A glutamate at the end of a helix stands out in this site on valyl-tRNA synthetase: four CDR2 residues of the starting nanobody form hydrogen bonds to it.

Target sequence: MEINTVNPRDFQVIQGYGDGGFRISGQRHEGPVLVLPSRTLAWPVFDLAAATAESFSALADERPPIEVLLLGTGARMRTIAPSLRRALRDLYGVTVEVMDSGAACRTYNVLVAELRPVAAALLATGP

Starting nanobody: EVQLVESGGGVVQPGGSLRLSCAASGFGFIILIMYWYRQAAGIERELIASISHSGRTRYVDSVKGRFTISRDNSENTMYLQMNSLRAEDTGLYYCASLAQSLDEHGLVRIYWGQGTLVTVSS

Predicted starting complex, target first:
């Protein structure tokens, strides 16, 4: 019985990370990603300092609305400007939790498995 | 690795009941969600019920009201109480789990049991 024939179809699941990308729901994704329960998108943010509220615009389309955004900052934890945190709450209604990308992958899987409306915006960790 | 062992299958008349069990074992994992699937002859395996670690459940319409999934986290065991069984419930019932490794790379995998046969015959 092939393991890939029974992938949970209800939500995206992060299966691994490394080598500049992620394995998500049976597919390899290179570079940064925005992971929603319904789909995974390439995320054109390679430098956290360049991220703006518009960098997360796909959140607006997800149903049910995302409540928690996990921000994976790469191999090590980094911070974001309080103004960005406020803008994301005001524009999309999300609480932002900032952590390294490995922790974000693991936390995303736990929350999505509990049917929580969570998303993960992930910088790659490198090799 | 997570190991899953199903039990409780058997032969029952229409309208009868069975209780399936799935015992999970292994180290170094968090089991996030557990599933029951079934497979009738000649048909692809179908998801019928799921239960999260906190006890949130989902069912397909064909079993709603007749089947109840439950989970005992202290025993790492999931159950499927099947009532009002019908001939179309005949099939091989599989336990599956979505499990996350505790190591730093956090791999998530689906693990499968061997299946237990349920036959509903008039």
């Amino acid at each position: 019985m092939e393991i890939n024939t029974v992938n949970p179809r209800d939500f995206q699941v992060i299966q691994g990370y490394g080598d500049g990308g992620f394995r998500i729901s049976g597919q390899r994704h290179e570079g940064p990603v925005l992971v929603l329960p319904s789909r995974t998108l390439a995320w054109p943010v390679f430098d956290l300092a360049a991220a703006t509220a518009e960098s997360f615009s796909a959140l607006a389309d997800e149903r049910p609305p995302i409540e928690v955004l996990l921000l994976g900052t790469g191999a090590r934890m980094r911070t974001i400007a309080p103004s960005l945190r406020r803008a994301l709450r005001d524009l999309y209604g999300v609480t932002v939790e900032v952590m390294d990308s490995g922790a974000a992958c693991r936390t995303y899987n736990v929350l999505v498995a509990e049917l929580r409306p969570v998303a993960a915006a992930l910088l790659a960790t490198g090799p | 690795e997570v190991q899953l062992v199903e039990s409780g299958g058997g032969v029952v008349q229409p309208g009868g009941s069975l209780r399936l069990s799935c015992a999970a074992s292994g180290f170094g994992f968090i089991i996030l969600i557990m599933y029951w699937y079934r497979q009738a002859a000649g048909i692809e395996r179908e998801l019928i019920a799921s239960i999260s670690h906190s006890g949130r459940t989902r069912y397909v319409d064909s079993v709603k009201g007749r089947f109840t999934i439950s989970r005992d986290n202290s025993e790492n065991t999931m159950y499927l109480q099947m009532n009002s069984l019908r001939a179309e419930d005949t099939g091989l019932y599989y336990c599956a789990s979505l499990a996350q490794s505790l190591d730093e790379h956090g791999l998530v995998r689906i693990y499968w049991g061997q299946g237990t046969l349920v036959t509903v015959s008039s």

That glutamate is target E114. Nearby, CDR1 rests on the same helix, while CDR3 reaches both the helix and the strand around target Q15. All structures and binding effects here are computed, not measured. Numbering is sequential along each chain, with no antibody scheme, and residues belong to the binder unless marked as the target's. Each variant is compared with the parent sequence, the best design up to that point.

## Variant 1

Together, L32R, R58Y and L98P are predicted to impair binding severely. In the parent, L32 lies against target N109 and V110, L98 covers target V13, and R58 forms a salt bridge with target D10. The variant cannot be placed reliably. Losing two hydrophobic contacts is a plausible cause, but no substitution can be singled out.

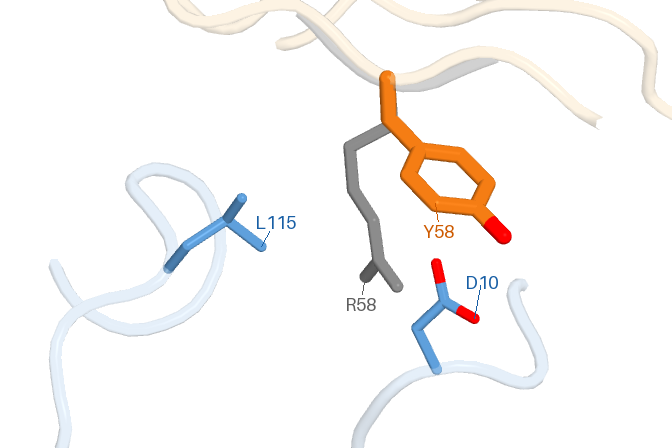
R58Y near target D10 and L115, laid onto the parent's pose, with the old side chain gray, the new one orange and target residues blue. The close-ups each come from a single predicted structure, whose polar contacts are dashed; the text follows the consensus of the predictions, so the two can differ.

## Variant 2

With S52G, H53N and L107F, predicted binding is weaker. Positions 52 and 53 lose their hydrogen bonds to target E114, as does the unchanged S54. F107 only grazes target Q15 and G16, as leucine does, so the thinned network around the glutamate is the likelier cause.

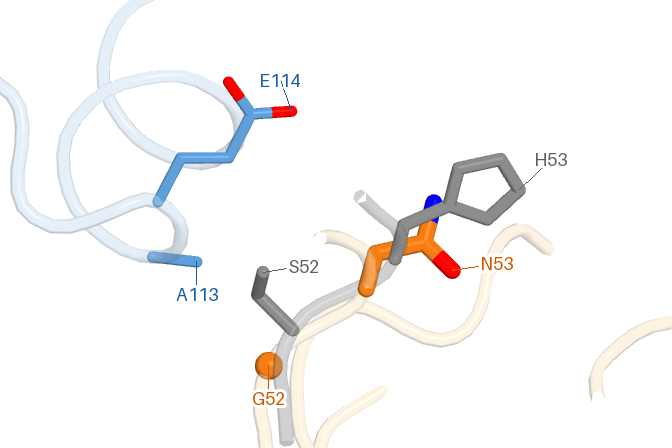
S52G and H53N beside target A113 and E114.

## Variant 3

V108P makes the nanobody far less likely to bind, by the model. V108 rests on target V13 and shares a backbone hydrogen bond with target Q15, whereas the proline variant has no dependable pose. Proline's ring restricts the backbone and may distort this stretch of CDR3.

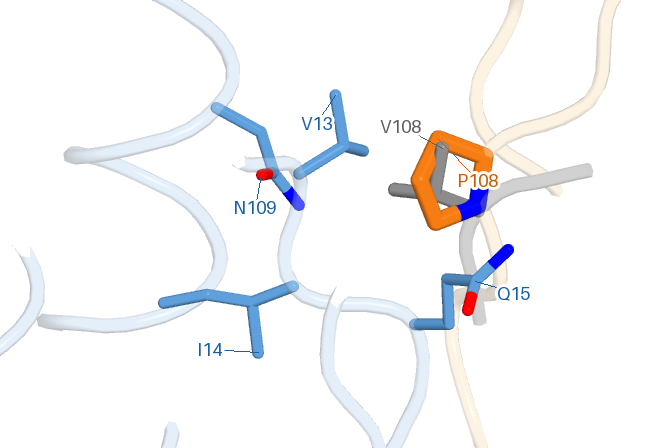
V108P with target V13, I14, Q15 and N109.

## Variant 4

H105F leaves predicted binding about the same. Histidine brushes target Y17, and phenylalanine adds only a faint touch on target R106. Neither ring seems buried enough to matter.

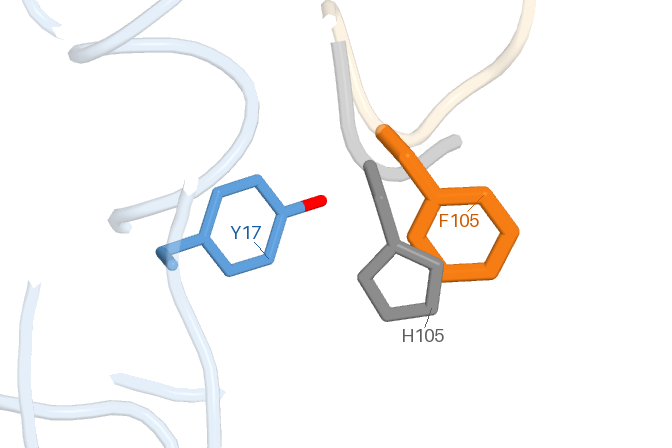
H105F next to target Y17.

## Variant 5

V108A is predicted to improve binding and enters the parent sequence. Alanine sits against target N109, giving up valine's contacts with target V13 and Q15. Elsewhere, L107 meets target I14, and Y35 hydrogen-bonds to target D10 as R58 loses its salt bridge. The smaller side chain may let CDR3 settle differently. Since the backbone bond is lost here too, that loss alone would not explain the proline result.

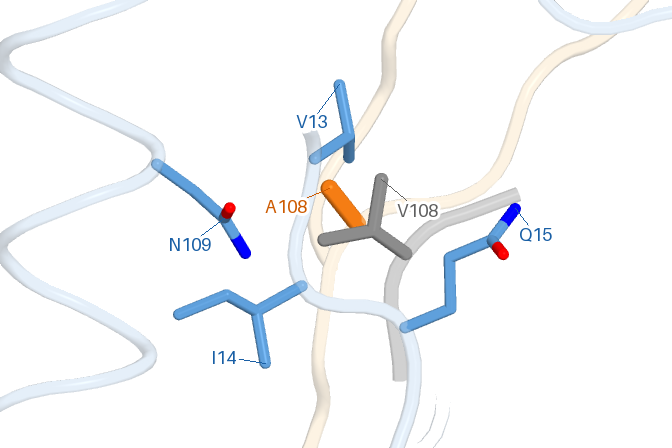
V108A among target V13, I14, Q15 and N109.

## Variant 6

The predicted effect of H105R is neutral. Arginine, like histidine, merely skims target Y17, again suggesting that this side chain contributes little.

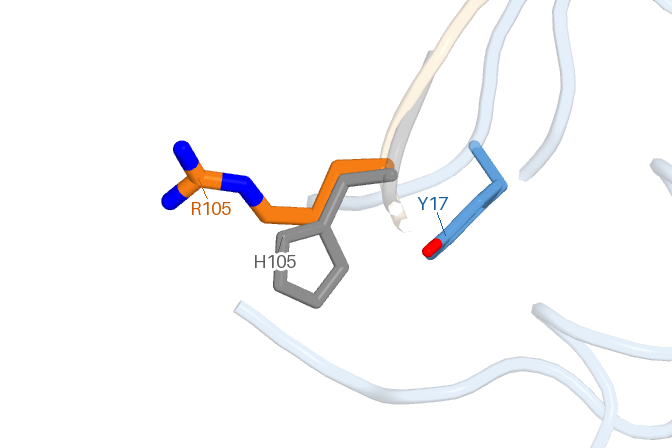
H105R alongside target Y17.

## Variant 7

Combining H53R, R58Q and S101D is expected neither to help nor to hurt. R53 keeps the bond to target E114, which runs through the binder's backbone, and Q58 still leans on target L115. Hydrogen bonds from position 101 to target R106 and from Y35 to target D10 disappear at no evident net cost.

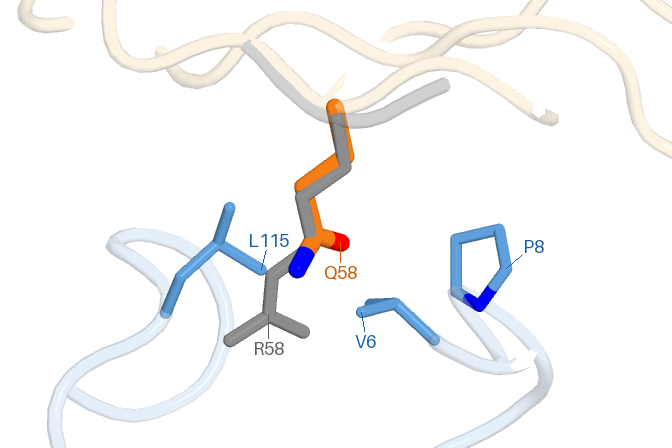
R58Q with target V6, P8 and L115.

## Variant 8

S52H is expected to hurt binding greatly. Serine fits closely against target E114 and hydrogen-bonds to it; with histidine, no convincing complex emerges. The ring is probably too large for a space that suits a hydroxyl.

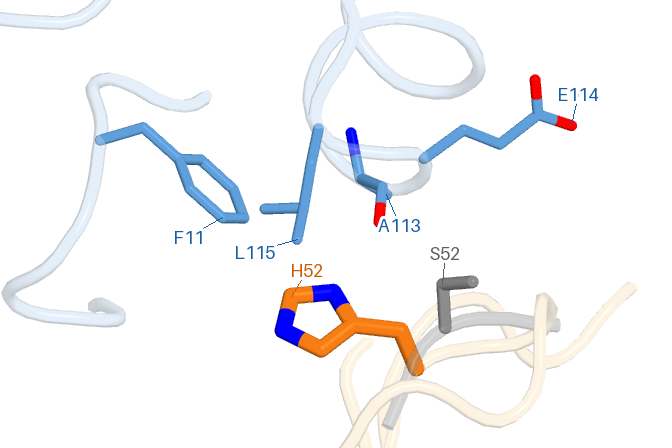
S52H near target F11, A113, E114 and L115.

## Variant 9

Predicted binding is stronger with G106S, which is carried forward. Glycine's backbone bond to target R106 goes, and serine hardly reaches target Q15. Its neighbours gain, however: E104 lies against target Y17 and pairs backbones with it, while L107 pairs with the backbone of target Q15. Serine is less flexible than glycine and may favor a loop shape that matches the strand. This apparently outweighs the lost contacts of Y35 with target D10 and L107 with target I14.

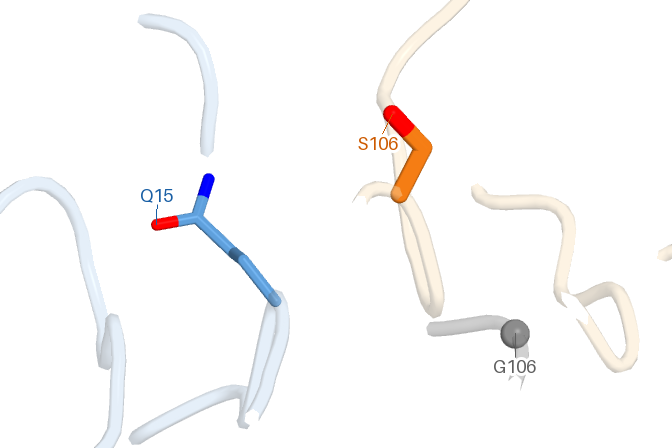
G106S beside target Q15, with the old binder laid onto the new pose.

## Variant 10

S106N makes no appreciable difference to predicted binding. Asparagine only brushes target Q15 and R23, and a new backbone bond from H105 to target R23 brings no clear benefit. The parent keeps serine.

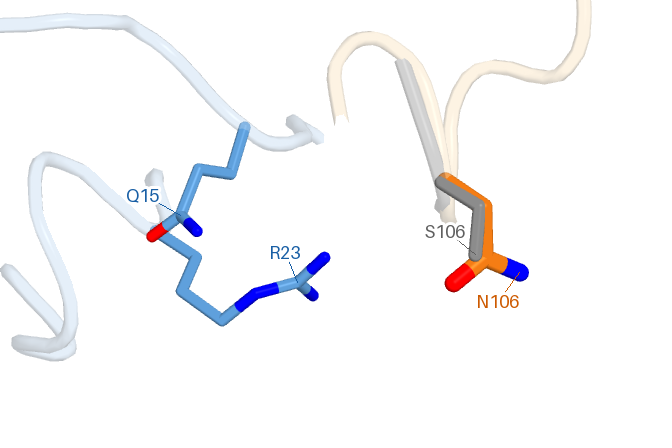
S106N with target Q15 and R23.

## Variant 11

For L32Y, E104Y and L107T, the predicted effect is strongly negative. In the parent, L32 lies on the target helix, E104 and L107 bond to the strand, and the L107 side chain nestles against target Y17, C105 and R106. The variant's placement is too uncertain to read. Added bulk at 32 and reduced hydrophobic surface at 107 could both contribute.

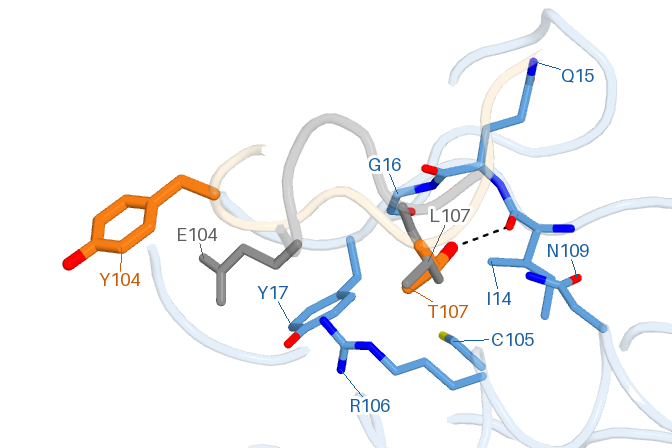
L107T and E104Y amid target Q15, Y17, C105 and R106.

## Variant 12

Q100M, S101D and I110V give much weaker predicted binding. Methionine lies against target R106 and V110 but cannot reproduce glutamine's hydrogen bonds to target N109 and the backbone of target R106. D101 has no lasting contact, and position 110 moves from target V6 and N7 to target P8. E104 and L107 also lose their strand pairing. The missing hydrogen bonds probably matter, though the substitutions are not separated.

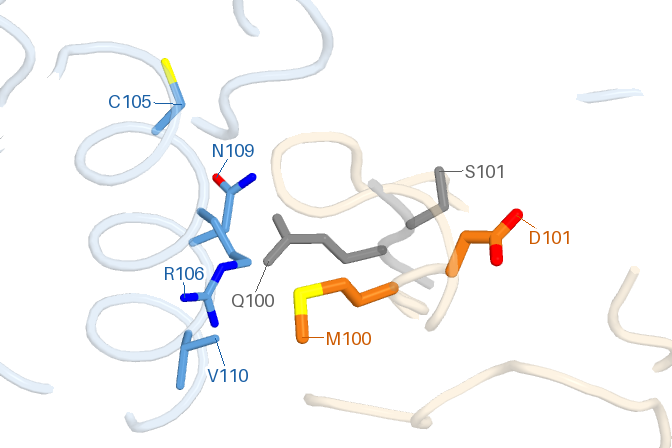
Q100M and S101D by target C105, R106, N109 and V110.

## Variant 13

With H53R, L102S and R109D, the nanobody is more likely to bind, by the model, and all three join the parent sequence. D109 hydrogen-bonds to target Q15, where arginine has no stable partner. R53 retains the backbone bond to target E114, and S102 makes no persistent contact. H105 gains a backbone bond to target R23, while L32 leaves target N109. Aspartate accepting a hydrogen bond is a plausible source of the gain, but it is not tested alone.

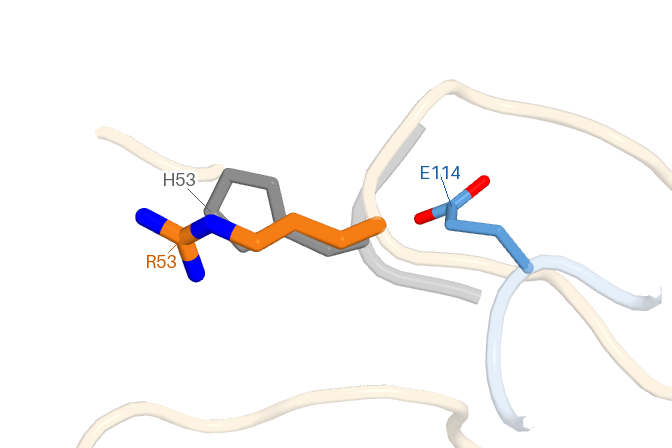
H53R next to target E114.

## Variant 14

L32P, combined with the reversions S106G and A108V, is predicted to impair binding sharply. Proline keeps only a trace of leucine's contact with the helix, and V108 rests on target V13 without the backbone bond that A108 now makes to target Q15. The nanobody shifts, gaining contacts with target D10 and F11 while S52, R53 and S54 lose bonds to target E114. Changes in CDR1 and CDR3 thus appear able to dislodge CDR2.

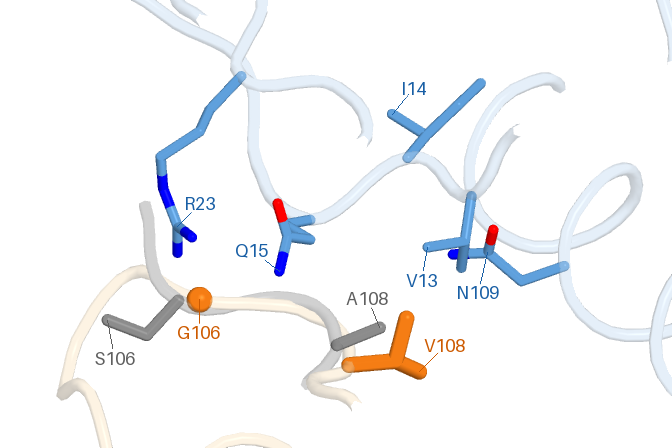
A108V and S106G with target V13, I14, Q15, R23 and N109.

## Variant 15

Y35F, H105T and I110Q are expected to hurt. Positions 35 and 110 both leave target P8, although F35 finds target F11 and T105 hydrogen-bonds to target Y17. E104 and A108 lose their backbone bonds to the strand, and R56 approaches the like-charged target R116. The new contacts seem too little to compensate.

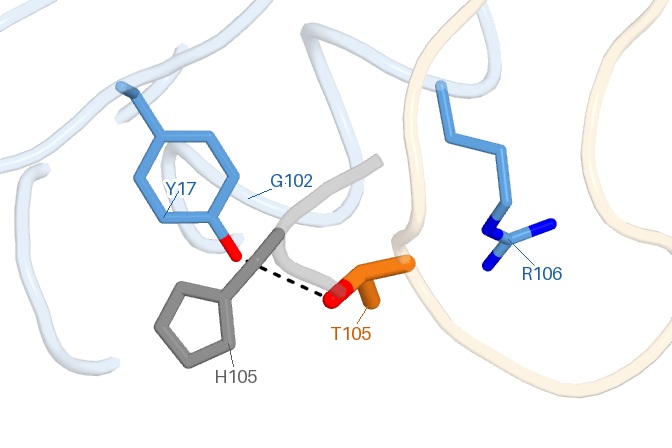
H105T near target Y17, G102 and R106, with the old binder laid onto the new pose.

## Variant 16

On its own, L32Y makes predicted binding far weaker. Tyrosine covers target V110 and A113 as leucine does, but Q100 loses its hold on target R106 and N109, and R56 nears target R116. The larger ring may crowd Q100 away from the helix, which could also contribute to the result of variant 11.

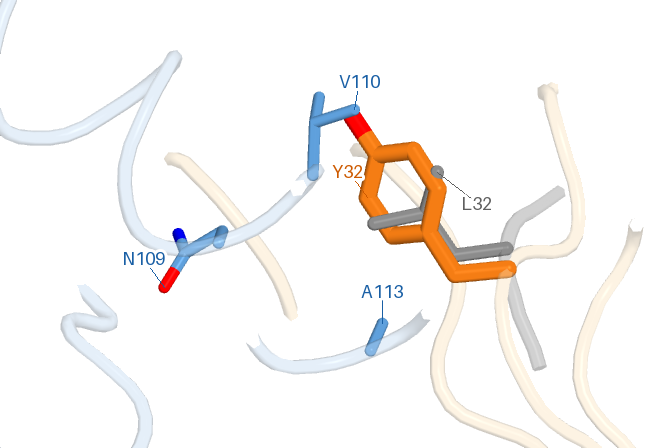
L32Y beside target N109, V110 and A113.

## What the predictions favor

The best design is variant 13, carrying H53R, L102S, G106S, V108A and R109D. Its predicted binding is much stronger than the starting nanobody's, and its interface is modelled with confidence.

Final sequence: EVQLVESGGGVVQPGGSLRLSCAASGFGFIILIMYWYRQAAGIERELIASISRSGRTRYVDSVKGRFTISRDNSENTMYLQMNSLRAEDTGLYYCASLAQSSDEHSLADIYWGQGTLVTVSS

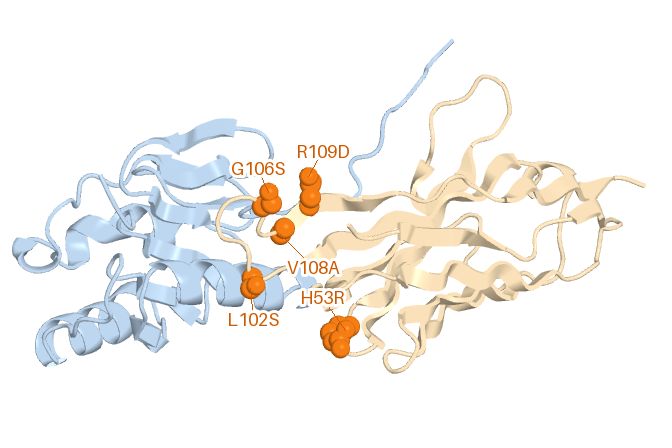
The final complex, with the target pale blue, the binder pale orange and side chains that differ from the start as orange spheres.

Around target E114, the predictions favor small hydroxyl side chains at 52 and 54, supported by R56 and the backbone of 53. On the helix, they favor a medium-sized aliphatic residue, L32, and the hydrogen-bonding amide of Q100. Along target Q15 to Y17, they favor backbone pairing through 104, 107 and 108, with serine or asparagine at 106 and alanine at 108. D109 adds a hydrogen bond there, while L98, L107 and I110 supply hydrophobic packing.

Position 105 tolerates phenylalanine or arginine, and 53 accepts arginine. The clearest things to avoid are bulky rings at 32 or 52 and proline at 108. Combinations that strip hydrogen bonds from target E114 or from the strand are also predicted to weaken binding.